User: The target is phosphoglycolate phosphatase from Verrucomicrobiota, possibly just one domain of it.

Target sequence: MTTSSPWRNSWCGNVDGSNPTPQARVSSPAAAVSVRLVLFDIDGTLVSTGGAGMKAFGGAFEAAFGIADATAKIKFAGRTDYSVFRELCEQNGVGHTPENRESFFNHYLRLVDSHLDTNEGGPFPGVVRLLDGLAALPDAPALGLLTGNIRDGARCKLGAYGLWDRFALGGFADDNEDRNLIAVAAAAKGGEYLERKLAGPEIVVIGDTPRDVACGKHIGARTLAVATGGATLEALRACEPDWAVADLTHLTAAEVRGGLFRA

Starting minibinder: MPVLRQPFSYRELRRAYLALREARRRGRPPPPEVSSPLAELIYEFFRELLADNPDLSPEERVLAFVRYWRRLRRRAR

Structure prediction before any mutation:
């Protein structure tokens, strides 16, 4: 099977402003594109943790540095763990050093695990069915994570709901504090896992925030936005994802595999 | 009713559900870490799930039980 890489600008229409008709998407019949990698965000997309991560962040900052209620005005949606930690350090006069980061995240991991035992939470509607459906497809796509969580935090959260082992790879906050660069890392790990170079349209990024749509676009992936994380469908559609739905009950594994976005 | 006042997490309910399913599959009694009232609710759910949702995957069955538990708990408040 010969693969043509849509990463090449000459294939998908040129970035040169002289291209007379920019291509919005490929509309060829079934042989044109098949999704090989599906990347999921965690919080607001796969699971709700009932605020366990937010509580753990606040508790860890207090445990490490003696400063209570430091996270009271922080908006976590779409943020990466390292970017939130940097902001907290800046706002509270704490040095942003490797030693302080290690101390903070050691407390964070213990506390997030504890809060997962006491808070209500669970997979969103359609999540378990979609993951099962994707895994059951012939020549199934690889399932991976694209998250602002550090890896061990992602394992705690998904492990609490029996979902950690569903994913073969991931991009995590450990890779970078910039979500776009986490997306690049996740795509590269997907190519390594599949032992082939992946074109952007062979990747679907599924997330619940404008930042998820943006990082998916950054790597040329197809983008599927879900309104389960607090952003409205209107706000998500304004980011121009390839598909926006209220939750994952509104689509099938075959539709995700095909990259099809008809309602 | 007293068991419905206990604030079990998803992880605790999942662990109890899977332990009872495994014990039942092997013809073993409920493990001691699952209280008798919780075990009775899980067994009631096994009977109802088989009648209503025969094609659910294992993890979908766990999710269905957790939703059942949470519904009962809300009604008891």

Reply: All structures and outcomes here come from computational predictions of the binding interface, not from measurements.

User: The first step mutates the binder's Tyr10 to Gln and Glu59 to Phe. True or false: this favors binding relative to the starting design.

Reply: False; it is predicted to disfavor binding. In the starting design, Tyr10 in helix 1 rests against the target's Gly122, Pro123 and Tyr161, while Glu59 in helix 3 lies against the target's Val128. The variant cannot be placed on the target with confidence, so its contacts are unknown. Gln lacks the broad aromatic face that suits proline and tyrosine neighbors, and Phe trades a charge for bulk, so either mutation could be responsible. The starting sequence remains the working design.

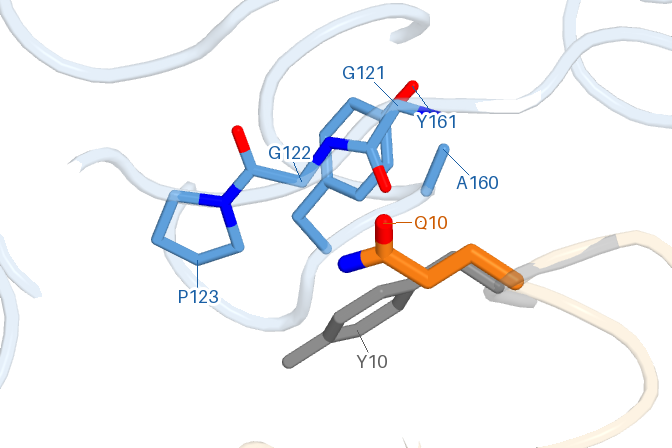
Tyr10 to Gln, laid onto the earlier pose near the target's Gly122, Pro123 and Tyr161, with the old side chain gray, the new one orange and target residues blue. In every panel, a dashed line is a polar contact in that particular model; only those that persist from model to model count as bonds in the text.

User: If a variant with Glu12 to Trp and Leu63 to Arg were built, would it beat the working design at binding?

Reply: Probably not; it is predicted to fall short. The binder's Glu12 in helix 1 only grazes the target's Asp117, and Leu63 in helix 3 just brushes the target's Pro123 and Val128. No reliable pose emerges after the change. A large ring at the interface edge may be hard to fit, as may a charge beside nonpolar residues, but the two effects cannot be separated. Both mutations are dropped.

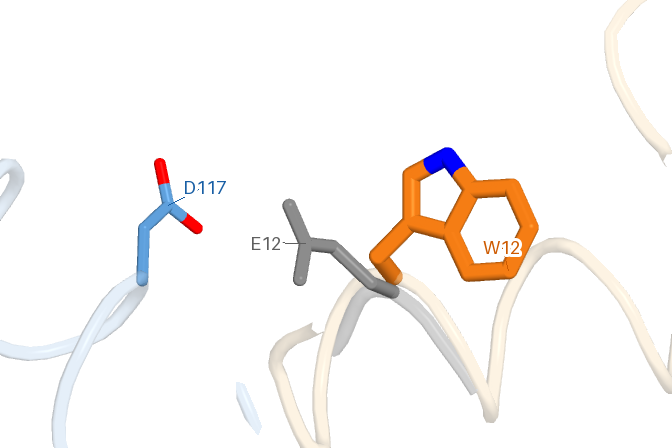
Glu12 to Trp, laid onto the earlier pose beside the target's Asp117.

User: Glu59 to Asp: keep or toss, binding-wise?

Reply: Keep; predicted binding improves greatly. The binder's Glu59 lies against the target's Val128, whereas Asp59 forms a salt bridge with the target's Arg166. Asp carries the same charge on a side chain one carbon shorter, which apparently puts the carboxylate where the arginine can meet it. The gain comes even though the binder's Ser9 loses its hydrogen bond to the backbone of the target's Asp117, and the binder's Glu60 stops packing against the target's Arg129. Asp59 joins the working design.

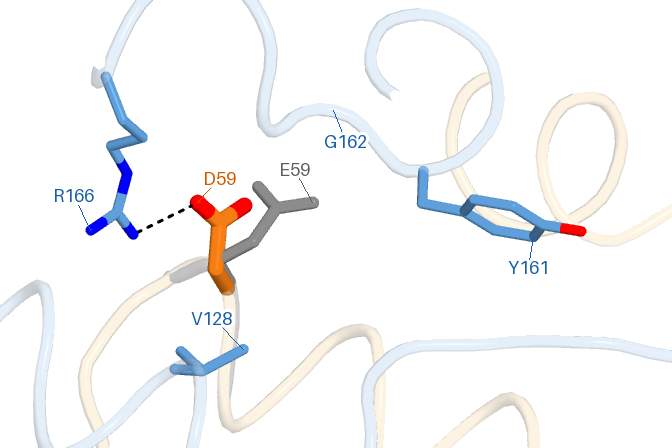
Glu59 to Asp, with the target's Val128, Tyr161, Gly162 and Arg166.

User: Does Arg67 to Trp, together with Arg70 to Leu, leave the target bound more firmly than the working design does?

Reply: No, far less firmly, by prediction. Both sit in the binder's helix 3, where Arg67 lightly touches the target's Pro123 and Arg70 donates a hydrogen bond to the backbone of the target's Gly121. Leu cannot make that side-chain bond, and Trp adds a rigid ring beside the same target loop. The variant's placement is too uncertain to show which matters more. Both arginines stay.

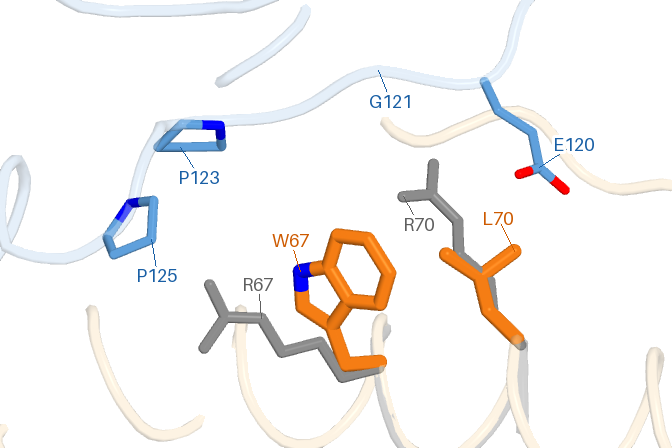
Arg67 to Trp and Arg70 to Leu, laid onto the earlier pose near the target's Glu120, Gly121, Pro123 and Pro125.

User: Is Pro7 to Lys with Arg47 to Glu a neutral change as far as binding goes?

Reply: No, it is predicted to be beneficial. Neither binder position, 7 in a loop or 47 in helix 2, makes steady contact with the target before or after. Elsewhere, the binder's Glu60 regains its packing against the target's Arg129. An indirect effect on the binder's shape is possible, but the contacts do not reveal a cause or single out either mutation. Both are carried forward.

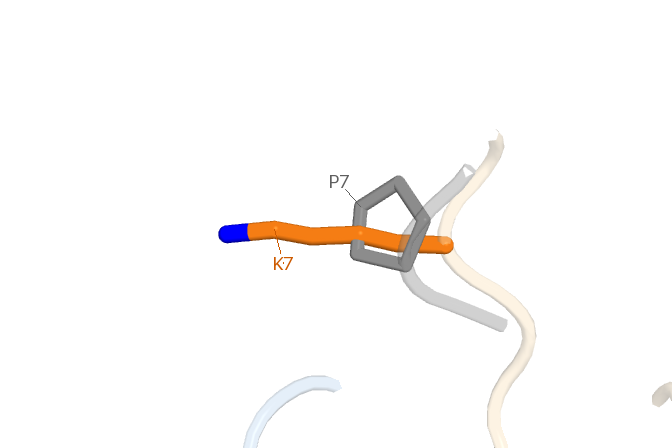
Pro7 to Lys, with no target residue close enough to be drawn.

User: True or false: relative to the working design, Tyr10 to Trp plus Ser57 to Phe would favor binding.

Reply: False; the prediction is much worse. The binder's Tyr10 fits against the target's Gly122, Pro123 and Tyr161, and Ser57, in a binder loop, hydrogen-bonds to the target's Asp132. Trp needs more room than Tyr, while Phe removes the hydroxyl and offers a nonpolar ring to a charged partner. The variant has no dependable pose, and this step alone cannot divide the blame. Neither mutation is kept.

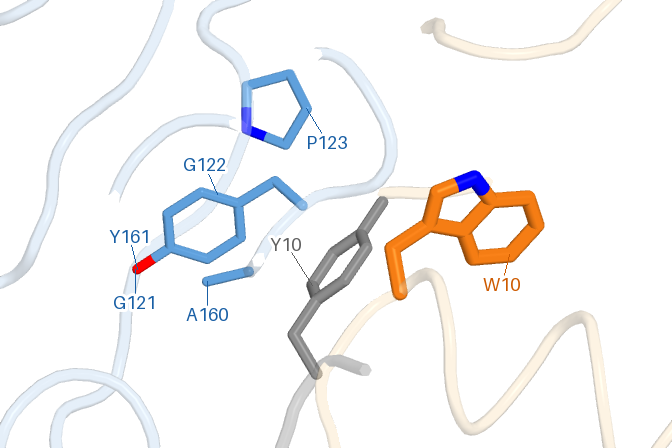
Tyr10 to Trp, laid onto the earlier pose near the target's Gly122, Pro123 and Tyr161.

User: Suppose Arg14 to Lys were built. Would it beat the working design?

Reply: Probably not; it is expected to fall far short. Arg14, in the binder's helix 1, packs against the target's Gly162, which Lys14 hardly reaches. The binder's Asp59 also ends up near the target's Asp132, a pairing of like charges. Since Lys keeps the positive charge, the likely issue is shape: arginine's longer reach and flat guanidinium group can cover the backbone exposed at a glycine. Arg14 stays.

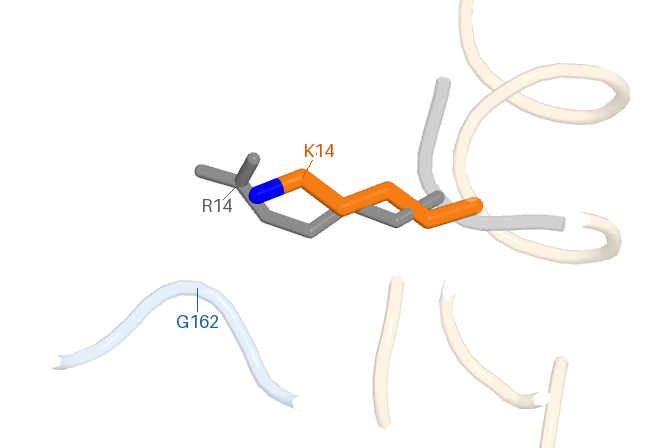
Arg14 to Lys, beside the target's Gly162.

User: Arg77 to Ala: keep or toss?

Reply: Either; predicted binding is essentially unaffected. This is the binder's last residue, and neither side chain has a lasting contact with the target, so there is little at the interface to lose. The working design keeps Arg77.

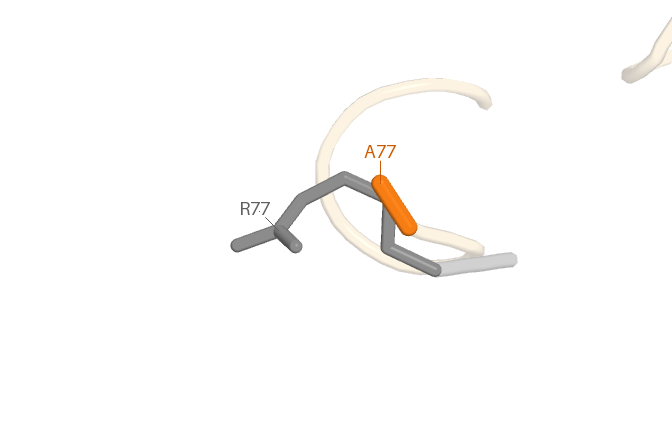
Arg77 to Ala, with no target residue within drawing range.

User: I'm curious whether Pro2 to Glu with Glu44 to Arg holds the target more firmly.

Reply: No, about as firmly in the model. Position 2 is in the binder's opening loop and position 44 is in helix 2. Neither engages the target steadily in either version, which probably explains why even a charge reversal passes unnoticed. The pair is not adopted.

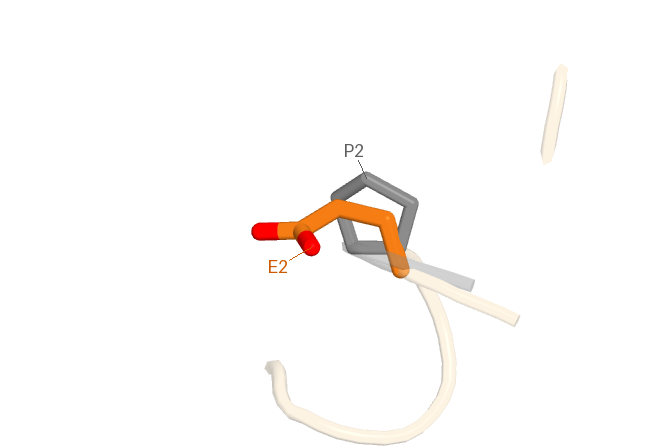
Pro2 to Glu, with no target residue near enough to show.

User: Is Tyr10 to Trp on its own neutral for binding?

Reply: No, it is predicted to be strongly detrimental. The binder's Trp10 still packs against the target's Pro123 and Tyr161, but it loses the contact Tyr10 has with the target's Gly122, and the binder shifts its pose. The larger ring seems unable to fit without displacing the binder, so being aromatic is not enough. This mutation could account for the earlier loss alongside Ser57 to Phe, which leaves the effect of Phe57 unknown. Tyr10 stays.

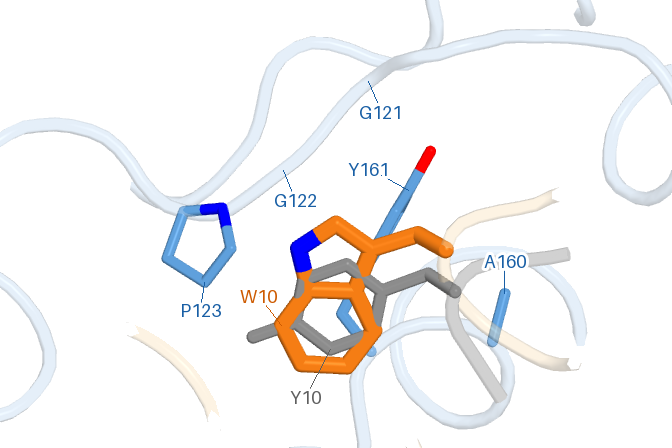
Tyr10 to Trp, with the target's Gly121, Gly122, Pro123, Ala160 and Tyr161.

User: True or false: Ser36 to Ala with Arg61 to Gln would favor binding over the working design.

Reply: True, according to the prediction. The binder's position 36 in helix 2 and position 61 in helix 3 have no steady target contact with either the old or the new residues, so contacts do not explain the gain. Ala generally favors a helix more than Ser does and might steady the fold, but that is conjecture, and neither mutation is tested alone. Both enter the working design.

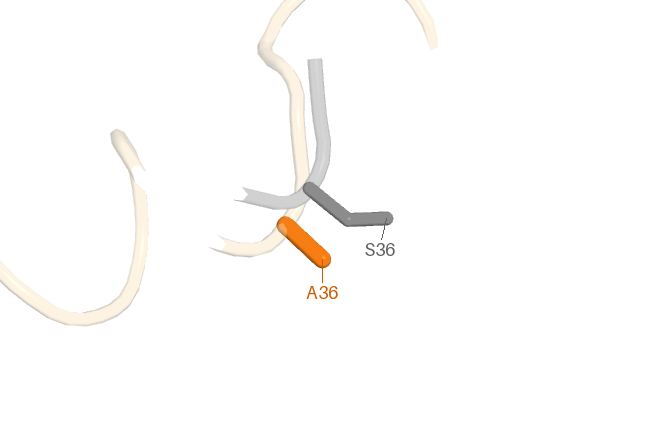
Ser36 to Ala, with no target residue close enough to appear.

User: Would a variant with Pro2 to Glu and Asn53 to Arg beat the working design?

Reply: Probably not; they are predicted to be about even. The binder's position 2 again stays clear of the target. Asn53, in a binder loop, has no steady contact, while Arg53 comes near the target's Arg129. Like charges repel, but a flexible loop side chain may be able to accommodate that at little cost. The working design is unchanged.

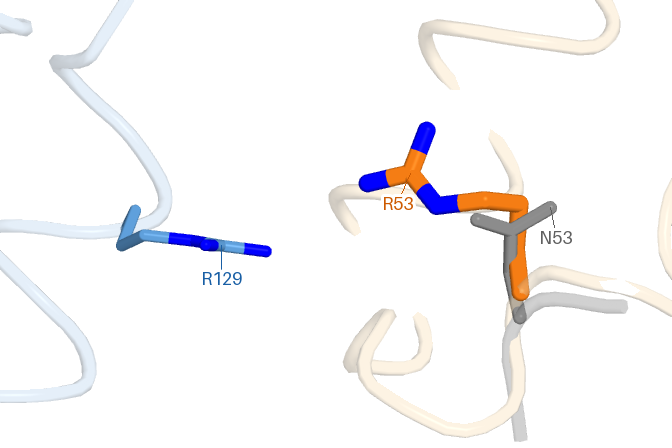
Asn53 to Arg, near the target's Arg129.

User: Leu63 to Gln: keep or toss?

Reply: Either; computed binding hardly moves. In the current working design, the binder's Leu63 packs against the target's Pro123. Gln63 preserves that packing and adds a hydrogen bond to the proline's backbone. The new bond may only repay the cost of pulling a polar amide away from water, so an extra contact need not be a gain. Leu63 is retained.

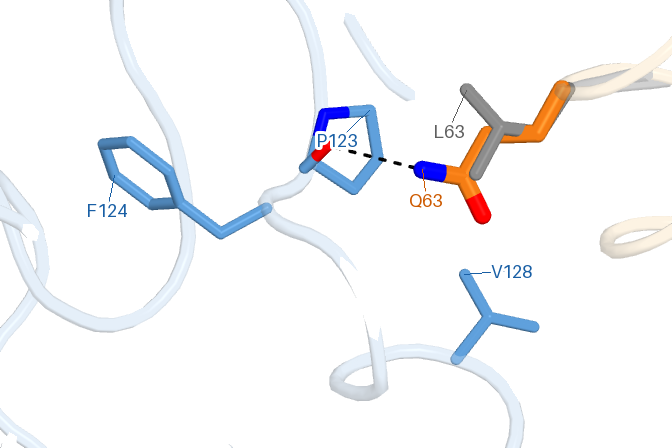
Leu63 to Gln, with the target's Pro123, Phe124 and Val128.

User: Does Phe46 to Gln leave the target more firmly bound?

Reply: No, the predicted hold is about the same. Position 46, in the binder's helix 2, makes no consistent target contact as Phe or as Gln. Losing an aromatic ring could matter for the binder's own stability, which this result does not settle. Phe46 stays.

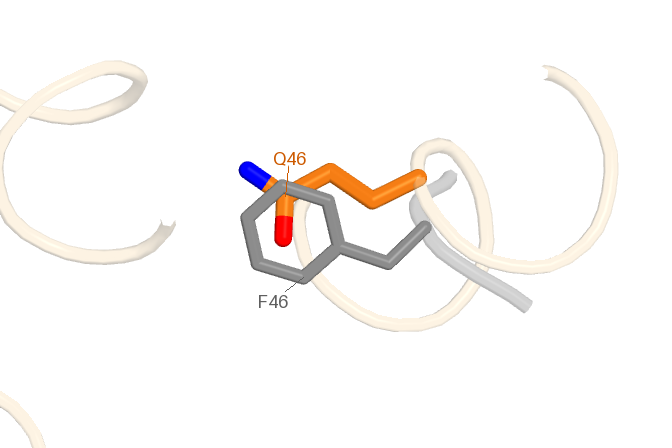
Phe46 to Gln, with no target residue near enough to draw.

User: Is Asp59 to Glu a neutral change for binding?

Reply: No, it is predicted to be detrimental. Restoring the binder's original residue breaks the salt bridge with the target's Arg166, and Glu59 only skims the target's Val128, Tyr161, Gly162 and Arg166. The binder's Arg11 picks up a hydrogen bond to the backbone of the target's Asp113, evidently too little to compensate. This supports the inference that the acid's length matters here. Asp59 stays.

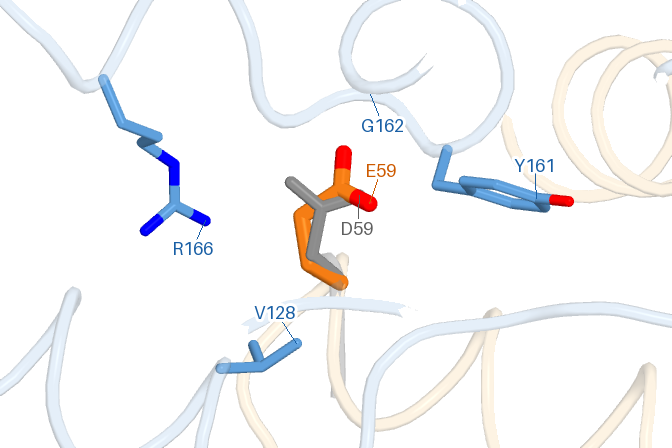
Asp59 to Glu, with the target's Val128, Tyr161, Gly162 and Arg166.

User: True or false: combining Pro2 to Glu with Phe46 to Gln would favor binding.

Reply: False; predicted binding is about the same. Neither binder position has a steady target contact before or after, consistent with the earlier steps involving them. The pair is left out.

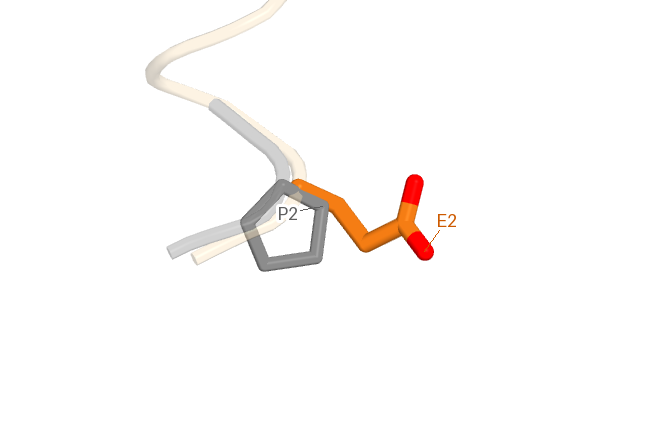
Pro2 to Glu, with no target residue in range to be shown.

User: Which design is best overall, and what does this target want from a binder?

Reply: The best is the working design carrying Pro7 to Lys, Ser36 to Ala, Arg47 to Glu, Glu59 to Asp and Arg61 to Gln. It is predicted to bind far better than the start, with a confidently modelled interface.

Final sequence: MPVLRQKFSYRELRRAYLALREARRRGRPPPPEVSAPLAELIYEFFEELLADNPDLSPDEQVLAFVRYWRRLRRRAR

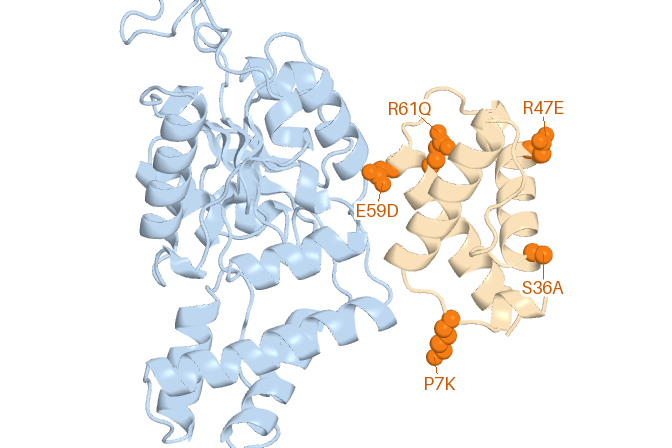
The whole final complex, with the target pale blue, the binder pale orange and the side chains that differ from the start as orange spheres.

The predictions favor an interface carried by the binder's helices 1 and 3, with side chains closely matched in size and shape. Three binder positions have direct evidence from single mutations. Position 10 favors Tyr against the target's Pro123 and Tyr161, position 14 favors Arg against the target's Gly162, and position 59 favors the short acid Asp, paired with the target's Arg166.

Other contacts persist in the model, though their individual worth is untested. The binder's Arg11 forms salt bridges with the target's Asp113 and Asp117, and the binder's Ser9 rests against that same Asp117. The binder's Glu60 lies against the target's Val128 and pairs with its Arg129, despite the like charge of its Asp132 nearby. The binder's Ser57 and Arg70 hydrogen-bond to the target's Asp132 and Gly121 backbone, respectively. Binder position 63 accepts Leu or Gln against the target's Pro123.

The predictions argue against seemingly mild swaps in the binder at the three key positions: Trp at 10, Lys at 14 and Glu at 59. They also disfavor replacing Arg67 and Arg70 together with Trp and Leu, or combining Trp12 with Arg63. Mutations away from the interface are often neutral, and the pairs that help are best kept together, since the contacts do not explain their predicted benefit.